Q: What is the target?

A: It is an S24 family peptidase from Paraburkholderia, possibly just one domain of the protein.

Q: The binder is a 92-residue minibinder, and these are the starting sequences.

Target: MTERYLSFPMPNNDMRPRIKAGEAVIYDTQGGAEPGDDVVIELVDGGFIVRELIARTDDGFRLKSYAPSAVGALPTARVAAVYPVVARARPAFMKEIEANQGVQS

Starting binder: SLSEEEFERLMRERARALGRLVFRILRRNPDLSQEETQEIYEAAKEAARAFRAARDKSEEKLKRILREALRKLREILGEDEDIEEFEREYLN

The predicted pose of the binder on its target:
């Protein structure tokens, strides 16, 4: 089983209205993120956050949330990985996908 | 004993493994309530803070952080095959 594309339920409304709490965030663990992408940021301490990637800088990343609308910096030293978000989905859709995968594909 | 570089690598591998366990659990349990989902995220965030704050640079400290995280996940989920497999892989 490949783990290239993974998902999790969005934990908060920081990216509303782009991504609402509870919606599935689907991301590419092998893809390269580009400025303008929404990204999942894996932190060195195991945490995750979801933001828009504004820019890579010498010292880290400039990241944007939407509720509230804000741009902040995250130092490179705190980041384990950055993955592009490739889709968002309704929870009901993800529930159907997981149920169908339990029935031999 | 571990060099500082080896500890950092091991810590990052363990923290990432735990994060991926959490996402696998959430993916496989779509019927969890919003409250249960948030409790799982809170347990993961507590572990992340503990990894970042660890002054004891030993594999045993990393195992203690993982054991506490798994204890909290079991309180929410009960017995879970993904948790048991993770425990066998990283804590034995």
């Amino acid at each position: 089983m490949t783990e290239r594309y993974l998902s999790f339920p969005m934990p908060n409304n920081d990216m509303r209205p782009r991504i609402k709490a509870g919606e599935a965030v689907i991301y590419d663990t092998q893809g390269g993120a580009e400025p303008g992408d929404d990204v999942v940021i894996e932190l060195v301490d195991g945490g995750f956050i979801v933001r828009e990637l504004i820019a890579r800088t010498d010292d880290g990343f400039r990241l944007k949330s939407y509720a509230p609308s804000a741009v902040g910096a995250l130092p490179t030293a705190r980041v384990a990985a950055v993955y592009p978000v490739v889709a968002r989905a309704r929870p009901a859709f993800m529930k159907e996908i997981e149920a169908n995968q339990g029935v031999q594909s | 004993s571990l060099s500082e570089e080896e500890f950092e690598r091991l810590m990052r591998e363990r923290a990432r493994a735990l994060g991926r366990l959490v996402f696998r659990i959430l993916r496989r349990n779509p019927d969890l309530s919003q409250e249960e989902t948030q409790e799982i995220y809170e347990a993961a965030k507590e572990a992340a803070r503990a990894f970042r704050a660890a002054r004891d640079k030993s594999e045993e400290k990393l195992k203690r952080i993982l054991r506490e995280a798994l204890r909290k996940l079991r309180e929410i989920l009960g017995e879970d095959e993904d948790i048991e497999e993770f425990e066998r892989e990283y804590l034995n």

Where is the site?

A: It lies largely on the target's strands and loops, including Leu6 to Pro9, Pro11 and Glu42 to Phe48. Nothing here is measured: the structures and all effects on binding are a model's predictions. The starting binder, which is the first running best, has no reliably predicted position on the target.

Q: What does the swap Pro30Asp do, in a loop of the binder?

A: It ranks lower than the start. Aspartate adds charge and frees a backbone that proline restrains, but neither version docks convincingly, so contacts cannot say whether either change matters.

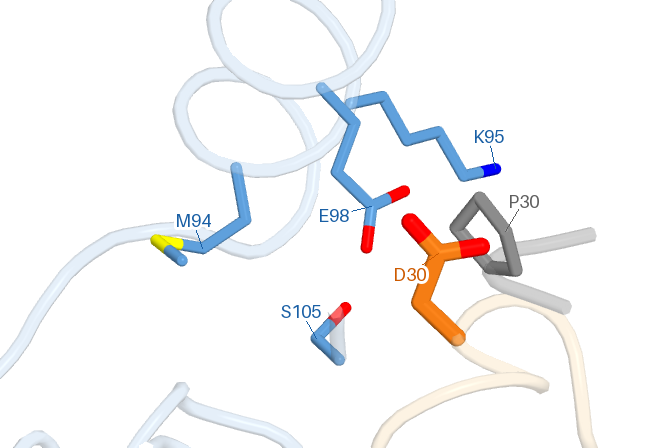
Pro30Asp near the target's Met94, Lys95 and Glu98, with the old side chain gray, the new one orange and target residues blue. In every panel, a dashed line is a polar contact in that particular model; the text counts only contacts that most of the models share.

Q: And Leu26Val, in the binder's first helix?

A: Predicted binding is weaker. Valine is shorter and less suited to a helix than leucine, which may count against it, though the placement is uncertain with either residue.

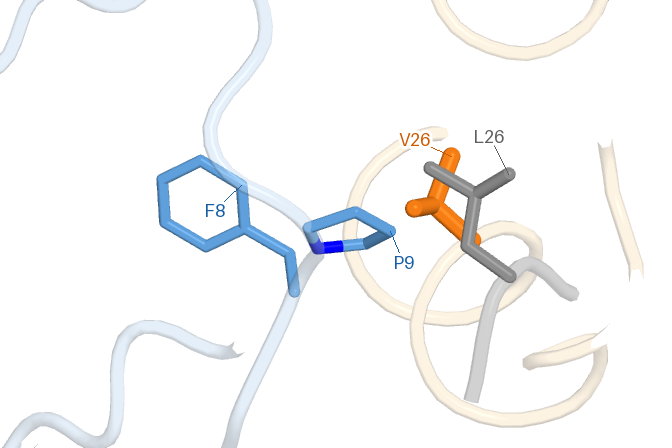
Leu26Val beside the target's Phe8 and Pro9.

Q: What about Phe51Tyr, in the second helix?

A: It ranks about level with the start, which stays the running best. The swap adds a hydroxyl to the ring, and the binder still has no settled position.

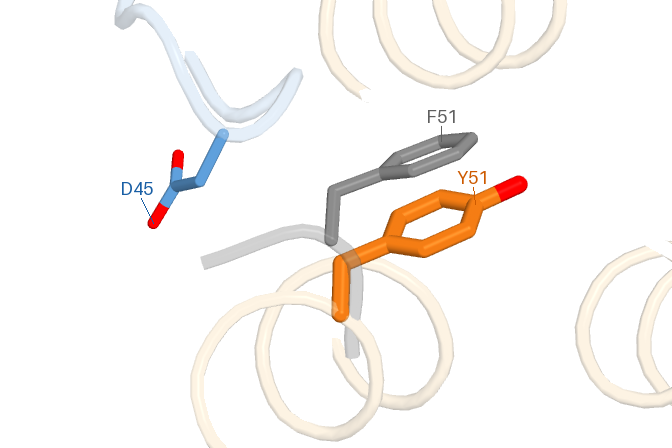
Phe51Tyr with the target's Asp45.

Q: How does Tyr41Leu fare, in the same helix?

A: Predicted affinity is lower. Leucine remains hydrophobic but gives up the aromatic ring and its hydroxyl. Without a dependable pose, the loss cannot be traced to a contact.

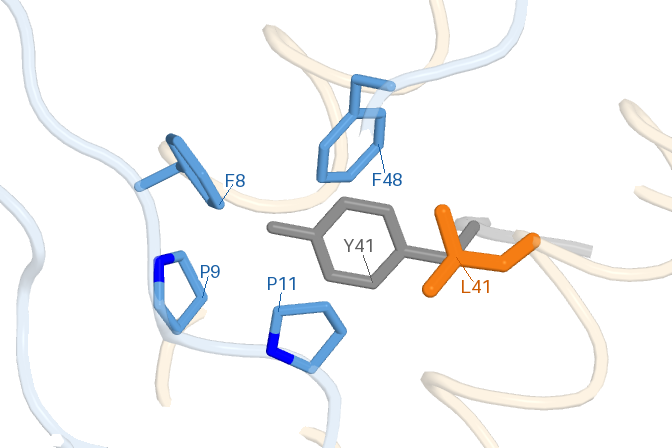
Tyr41Leu among the target's Phe8, Pro9, Pro11 and Phe48.

Q: What happens with Arg24Ser, in the first helix?

A: This variant ranks lower. Serine removes a positive charge and supports a helix less well than arginine, but both designs dock too uncertainly to show a cause.

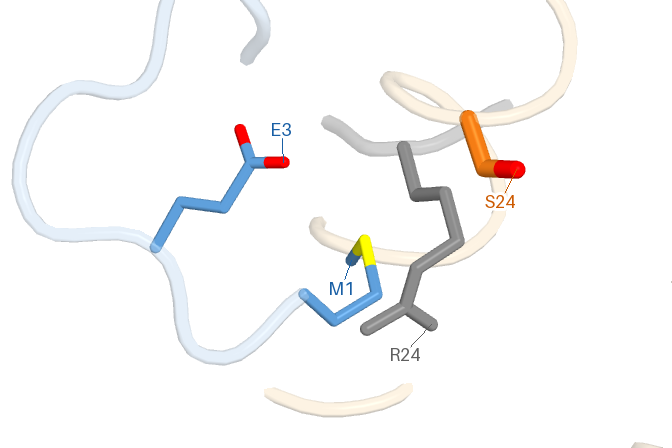
Arg24Ser near the target's Met1 and Glu3.

Q: And Arg12Gln, earlier in that helix?

A: The modelled interface improves, and this variant becomes the running best. The binder now has a credible pose, with Gln12 resting against the target's Val44. A shorter, uncharged side chain may sit more comfortably than arginine beside that small hydrophobic residue.

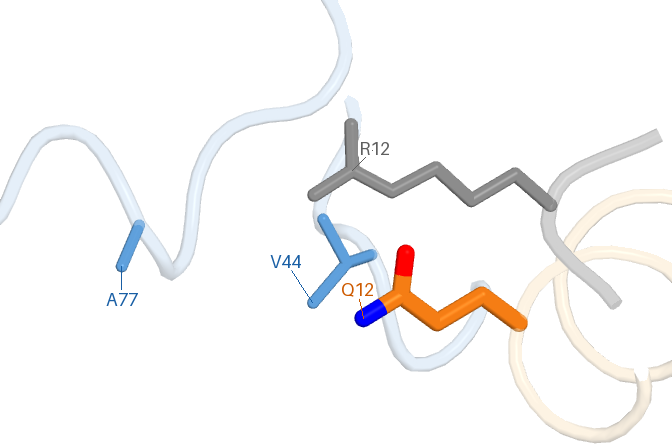
Arg12Gln with the target's Val44 and Ala77.

Q: On that background, what does Ala44Lys do in the binder's second helix?

A: Predicted binding is much weaker. The binder's Ala44 makes no consistent contact with the target, yet with lysine there the pose becomes unreliable. Perhaps the position has no room for a long, charged side chain.

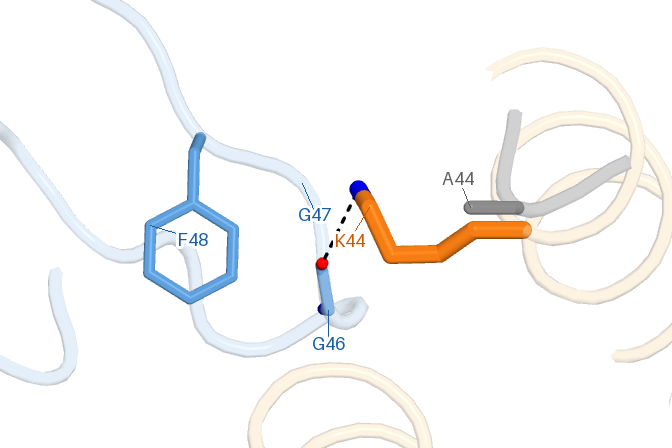
Ala44Lys beside the target's Gly46, Gly47 and Phe48.

Q: What about Gln12Phe, back in the first helix?

A: It ranks far lower. Glutamine lies against the target's Val44, whereas phenylalanine leaves the binder without a clear placement. A hydrophobic ring might seem a natural partner for valine, but since glutamine beats both it and arginine, modest size may matter more.

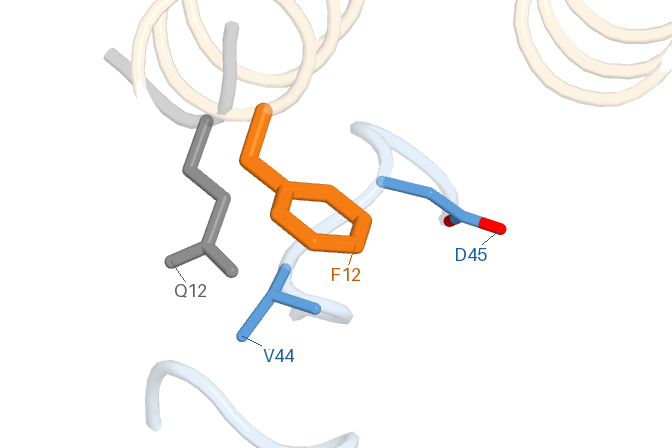
Gln12Phe next to the target's Val44 and Asp45.

Q: How does Arg16Trp do, one turn along?

A: The modelled interface deteriorates sharply. Arg16 forms a salt bridge with the target's Glu42 and leans on its Ala80. With tryptophan, no trustworthy pose remains, plausibly because a bulky neutral ring cannot replace that charge pairing.

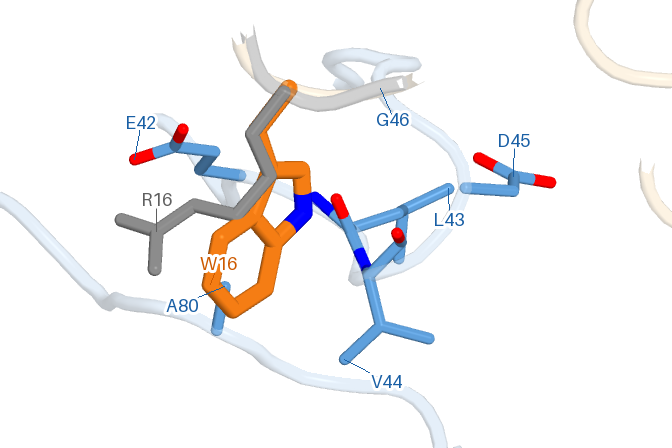
Arg16Trp, with the variant laid onto the earlier design's pose, near the target's Glu42, Val44 and Ala80.

Q: And Ala48Phe, in the second helix?

A: Predicted affinity is essentially unchanged, so the running best keeps its alanine. Ala48 touches the target's Asp45, while the ring lies on the target's Gly46 and Gly47 instead. The binder's Thr37 also meets the target's Pro9. There seems to be room for bulk here, but bulk alone brings no gain.

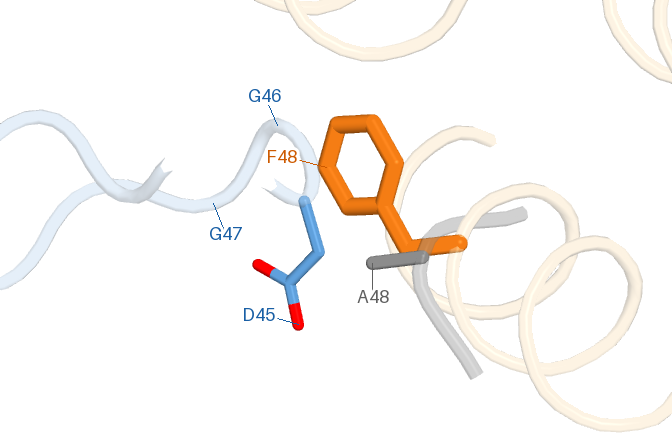
Ala48Phe with the target's Asp45, Gly46 and Gly47.

Q: What does Tyr41Trp do, also in that helix?

A: It is predicted to diminish binding greatly. In the running best, Tyr41 nestles against the target's Pro9 and Pro11 and hydrogen-bonds to the Pro9 backbone. With tryptophan the docking becomes uncertain. As leucine also ranks lower, the position probably needs tyrosine's particular shape and hydroxyl.

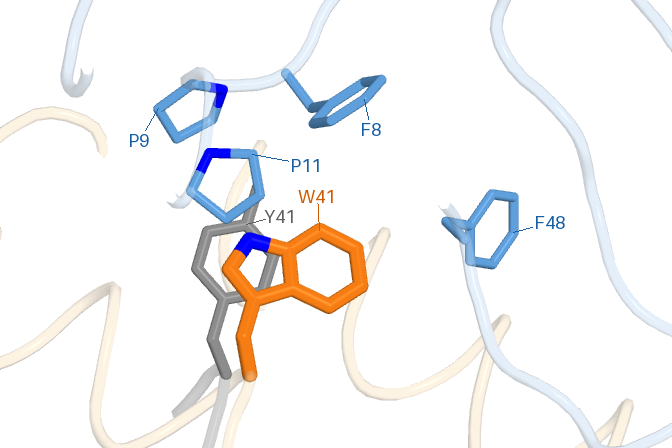
Tyr41Trp among the target's Phe8, Pro9, Pro11 and Phe48.

Q: What about Ala15Asn, in the first helix?

A: Predicted binding is far weaker. Ala15 sits against the target's Asp45, and with asparagine the model cannot place the binder confidently. The larger side chain may crowd a close approach, and asparagine is also a poorer helix former.

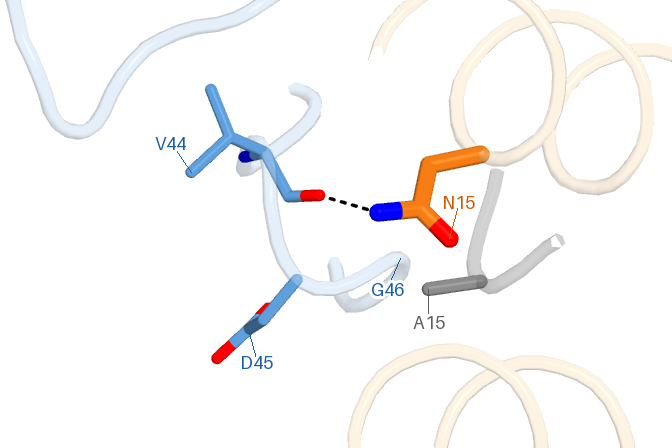
Ala15Asn beside the target's Val44, Asp45 and Gly46.

Q: How does Phe23Met fare, further along that helix?

A: It ranks far higher and joins Gln12 in the running best. Phe23 contacts the target's Phe8 and Phe48, and methionine keeps both while also reaching the target's Tyr27 and Glu42. A flexible hydrophobic chain may fit among those aromatic rings better than another rigid ring does.

Elsewhere, the binder's Val22 meets the target's Phe48, and the binder's Gln34 touches the target's Ala21 and hydrogen-bonds to its Pro11 backbone. The binder's Tyr41 loses its bond to the target's Pro9.

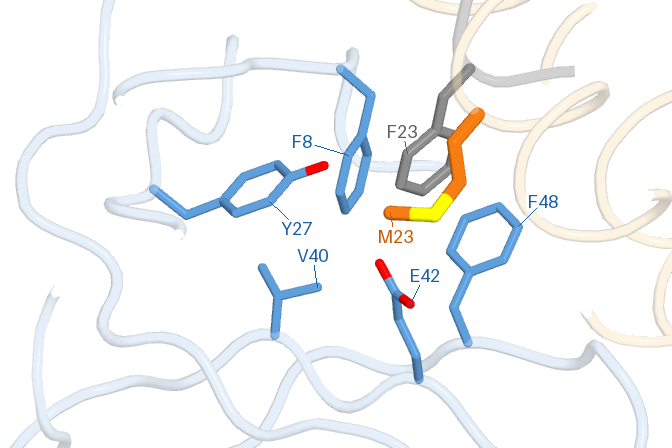
Phe23Met with the target's Phe8, Tyr27, Glu42 and Phe48.

Q: And Arg27Trp, another turn along?

A: Predicted affinity is lower than for the running best. Arginine touches the target's Ser7, and tryptophan adds the target's Met94, but the pose shifts. The binder's Gln38 and Tyr41 gain hydrogen bonds to the target backbone at Pro11 and Pro9, respectively. Meanwhile, its Val22 leaves the target's Phe48, and its Met23 leaves the target's Tyr27 and Glu42. These mixed changes offer no clear explanation.

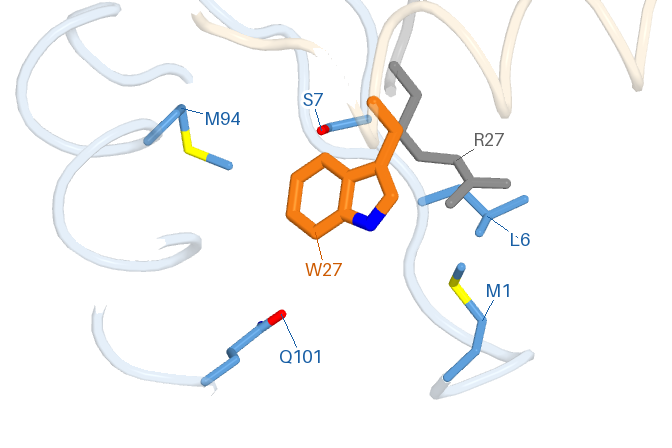
Arg27Trp near the target's Leu6, Ser7 and Met94.

Q: What happens with Tyr41Asp, in the second helix?

A: The modelled interface deteriorates badly. In the current running best, Tyr41 lies against the target's Pro11 and Phe48 and hydrogen-bonds to the Phe48 backbone. Aspartate keeps only Pro11. The binder's Val22 and Gln34 also lose contacts, and new ones from its Arg20, Lys45 and Ala48 do not compensate. A short, charged group probably suits this hydrophobic patch poorly, and like leucine and tryptophan, it cannot reproduce tyrosine's ring and hydroxyl.

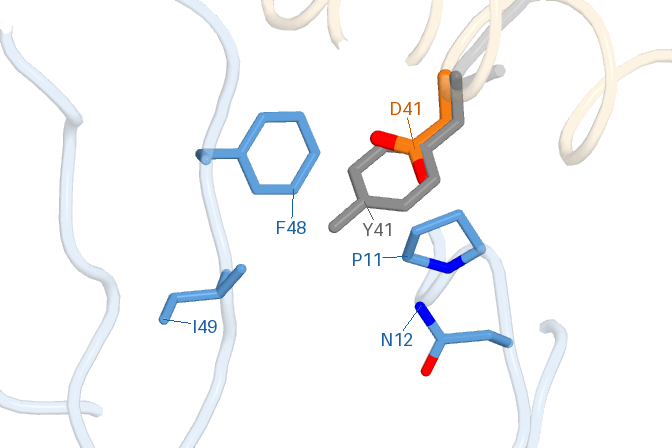
Tyr41Asp with the target's Pro11, Asn12, Phe48 and Ile49.

Q: What about Arg16Glu, in the first helix?

A: This variant ranks much lower. Arginine pairs with the target's Glu42 and touches its Ala80, while glutamate leaves no reliable pose. The swap would turn attraction into repulsion. Together with the tryptophan result, this suggests that the positive charge matters.

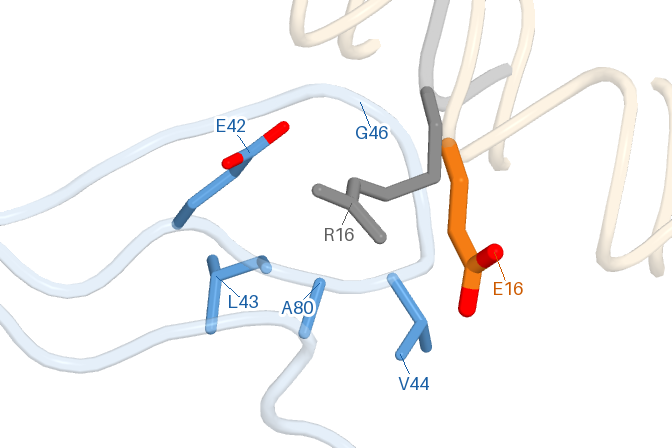
Arg16Glu near the target's Glu42, Val44 and Ala80.

Q: And Ala48Arg, in the second helix?

A: It is predicted to boost binding and is carried into the running best. Arginine keeps alanine's contact with the target's Asp45 and extends over its Gly46 and Gly47. Phenylalanine covers those glycines without benefit, so staying against the acidic Asp45 with a positive charge may make the difference, although no salt bridge appears between them.

The binder's Arg27 also reaches the target's Leu6, and its Gln38 and Tyr41 hydrogen-bond to the target backbone at Pro11 and Pro9. Its Val22 leaves the target's Phe48, and its Met23 leaves the target's Tyr27 and Glu42. Those same bonds and losses accompany Arg27Trp, so they alone do not seem to decide the outcome.

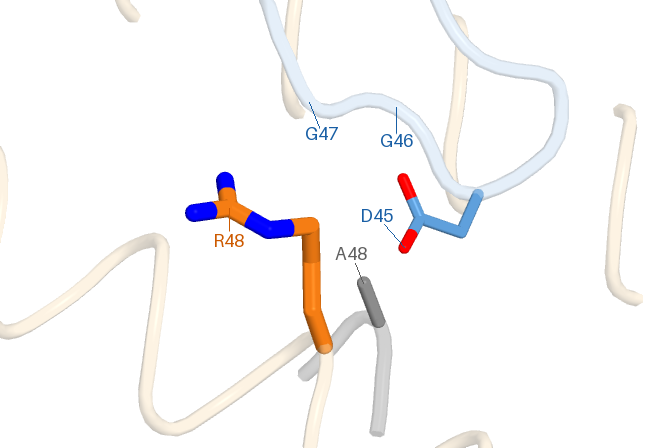
Ala48Arg with the target's Asp45, Gly46 and Gly47.

Q: How does Arg20Asn do, in the first helix?

A: Predicted binding is weaker. Arg20, like Arg16, forms a salt bridge with the target's Glu42, whereas asparagine only grazes the target's Glu42 and Phe48. It likely lacks both the reach and the charge for that pairing.

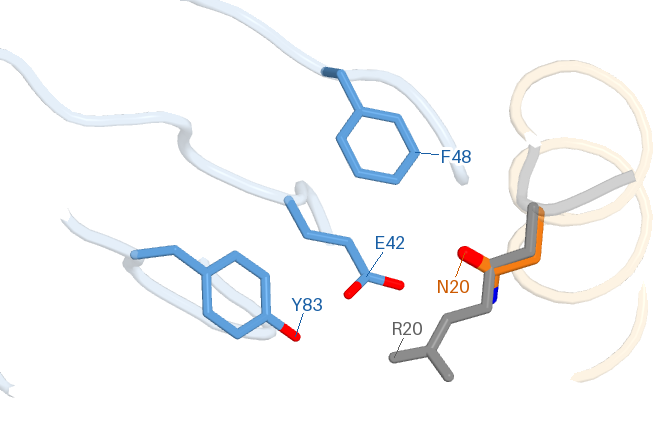
Arg20Asn near the target's Glu42, Phe48 and Tyr83.

Q: What does Gln38Glu do, in the second helix?

A: Predicted affinity stays about the same, and the running best keeps glutamine. Gln38 hydrogen-bonds to the backbone of the target's Pro11, while glutamate, which lacks the amide donor, makes no lasting contact. That bond apparently contributes little.

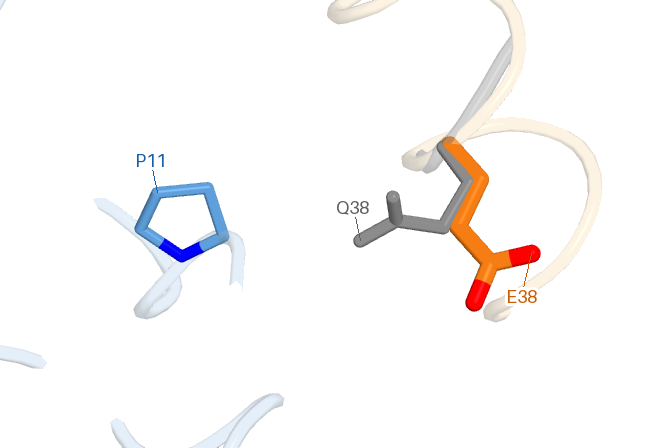
Gln38Glu beside the target's Pro11.

Q: Which design is the best overall?

A: It is Arg12Gln/Phe23Met/Ala48Arg, which ranks far higher than the start and has a confidently modelled interface.

Final binder: SLSEEEFERLMQERARALGRLVMRILRRNPDLSQEETQEIYEAAKEARRAFRAARDKSEEKLKRILREALRKLREILGEDEDIEEFEREYLN

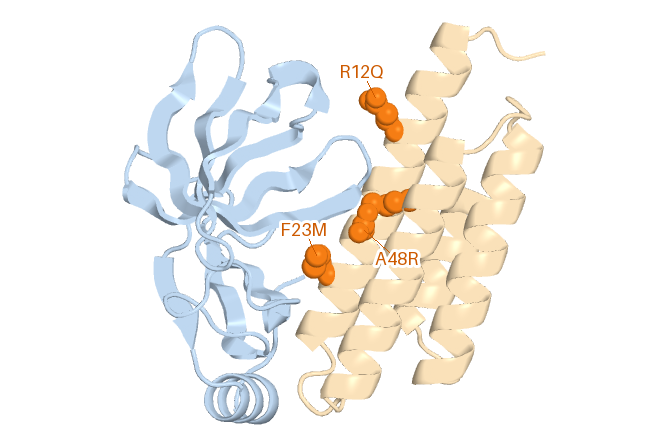
The whole final complex, with the target pale blue, the binder pale orange and side chains that differ from the start as orange spheres.

Q: What does this target want from a binder?

A: The predictions favor positive charge facing the target's acidic residues. The binder's Arg16 and Arg20 both pair with the target's Glu42, and replacing either lowers predicted affinity. The binder's Arg48 lies along the target's Asp45, Gly46 and Gly47. Its Arg27 and Arg52 form salt bridges with the target's Glu3 and Asp45, respectively, though no variant tests those two bridges.

On the hydrophobic surface, the predictions favor fit over bulk. That means a flexible methionine at binder position 23, against the target's Phe8 and Phe48, and tyrosine at 41, against its Pro9 and Pro11. The binder's Leu26 and Thr37 also rest on that Pro9, and its Pro30 meets the target's Lys95 and Glu98. Beside the target's Val44 and Asp45, modest side chains do best: glutamine at binder position 12 and alanine at 15.

In the binder, the predictions argue against large rings at 12, 16 and 27, negative charge at 16 and 41, and larger residues in place of Ala15 or Ala44. Even leucine or tryptophan is a poor substitute for Tyr41.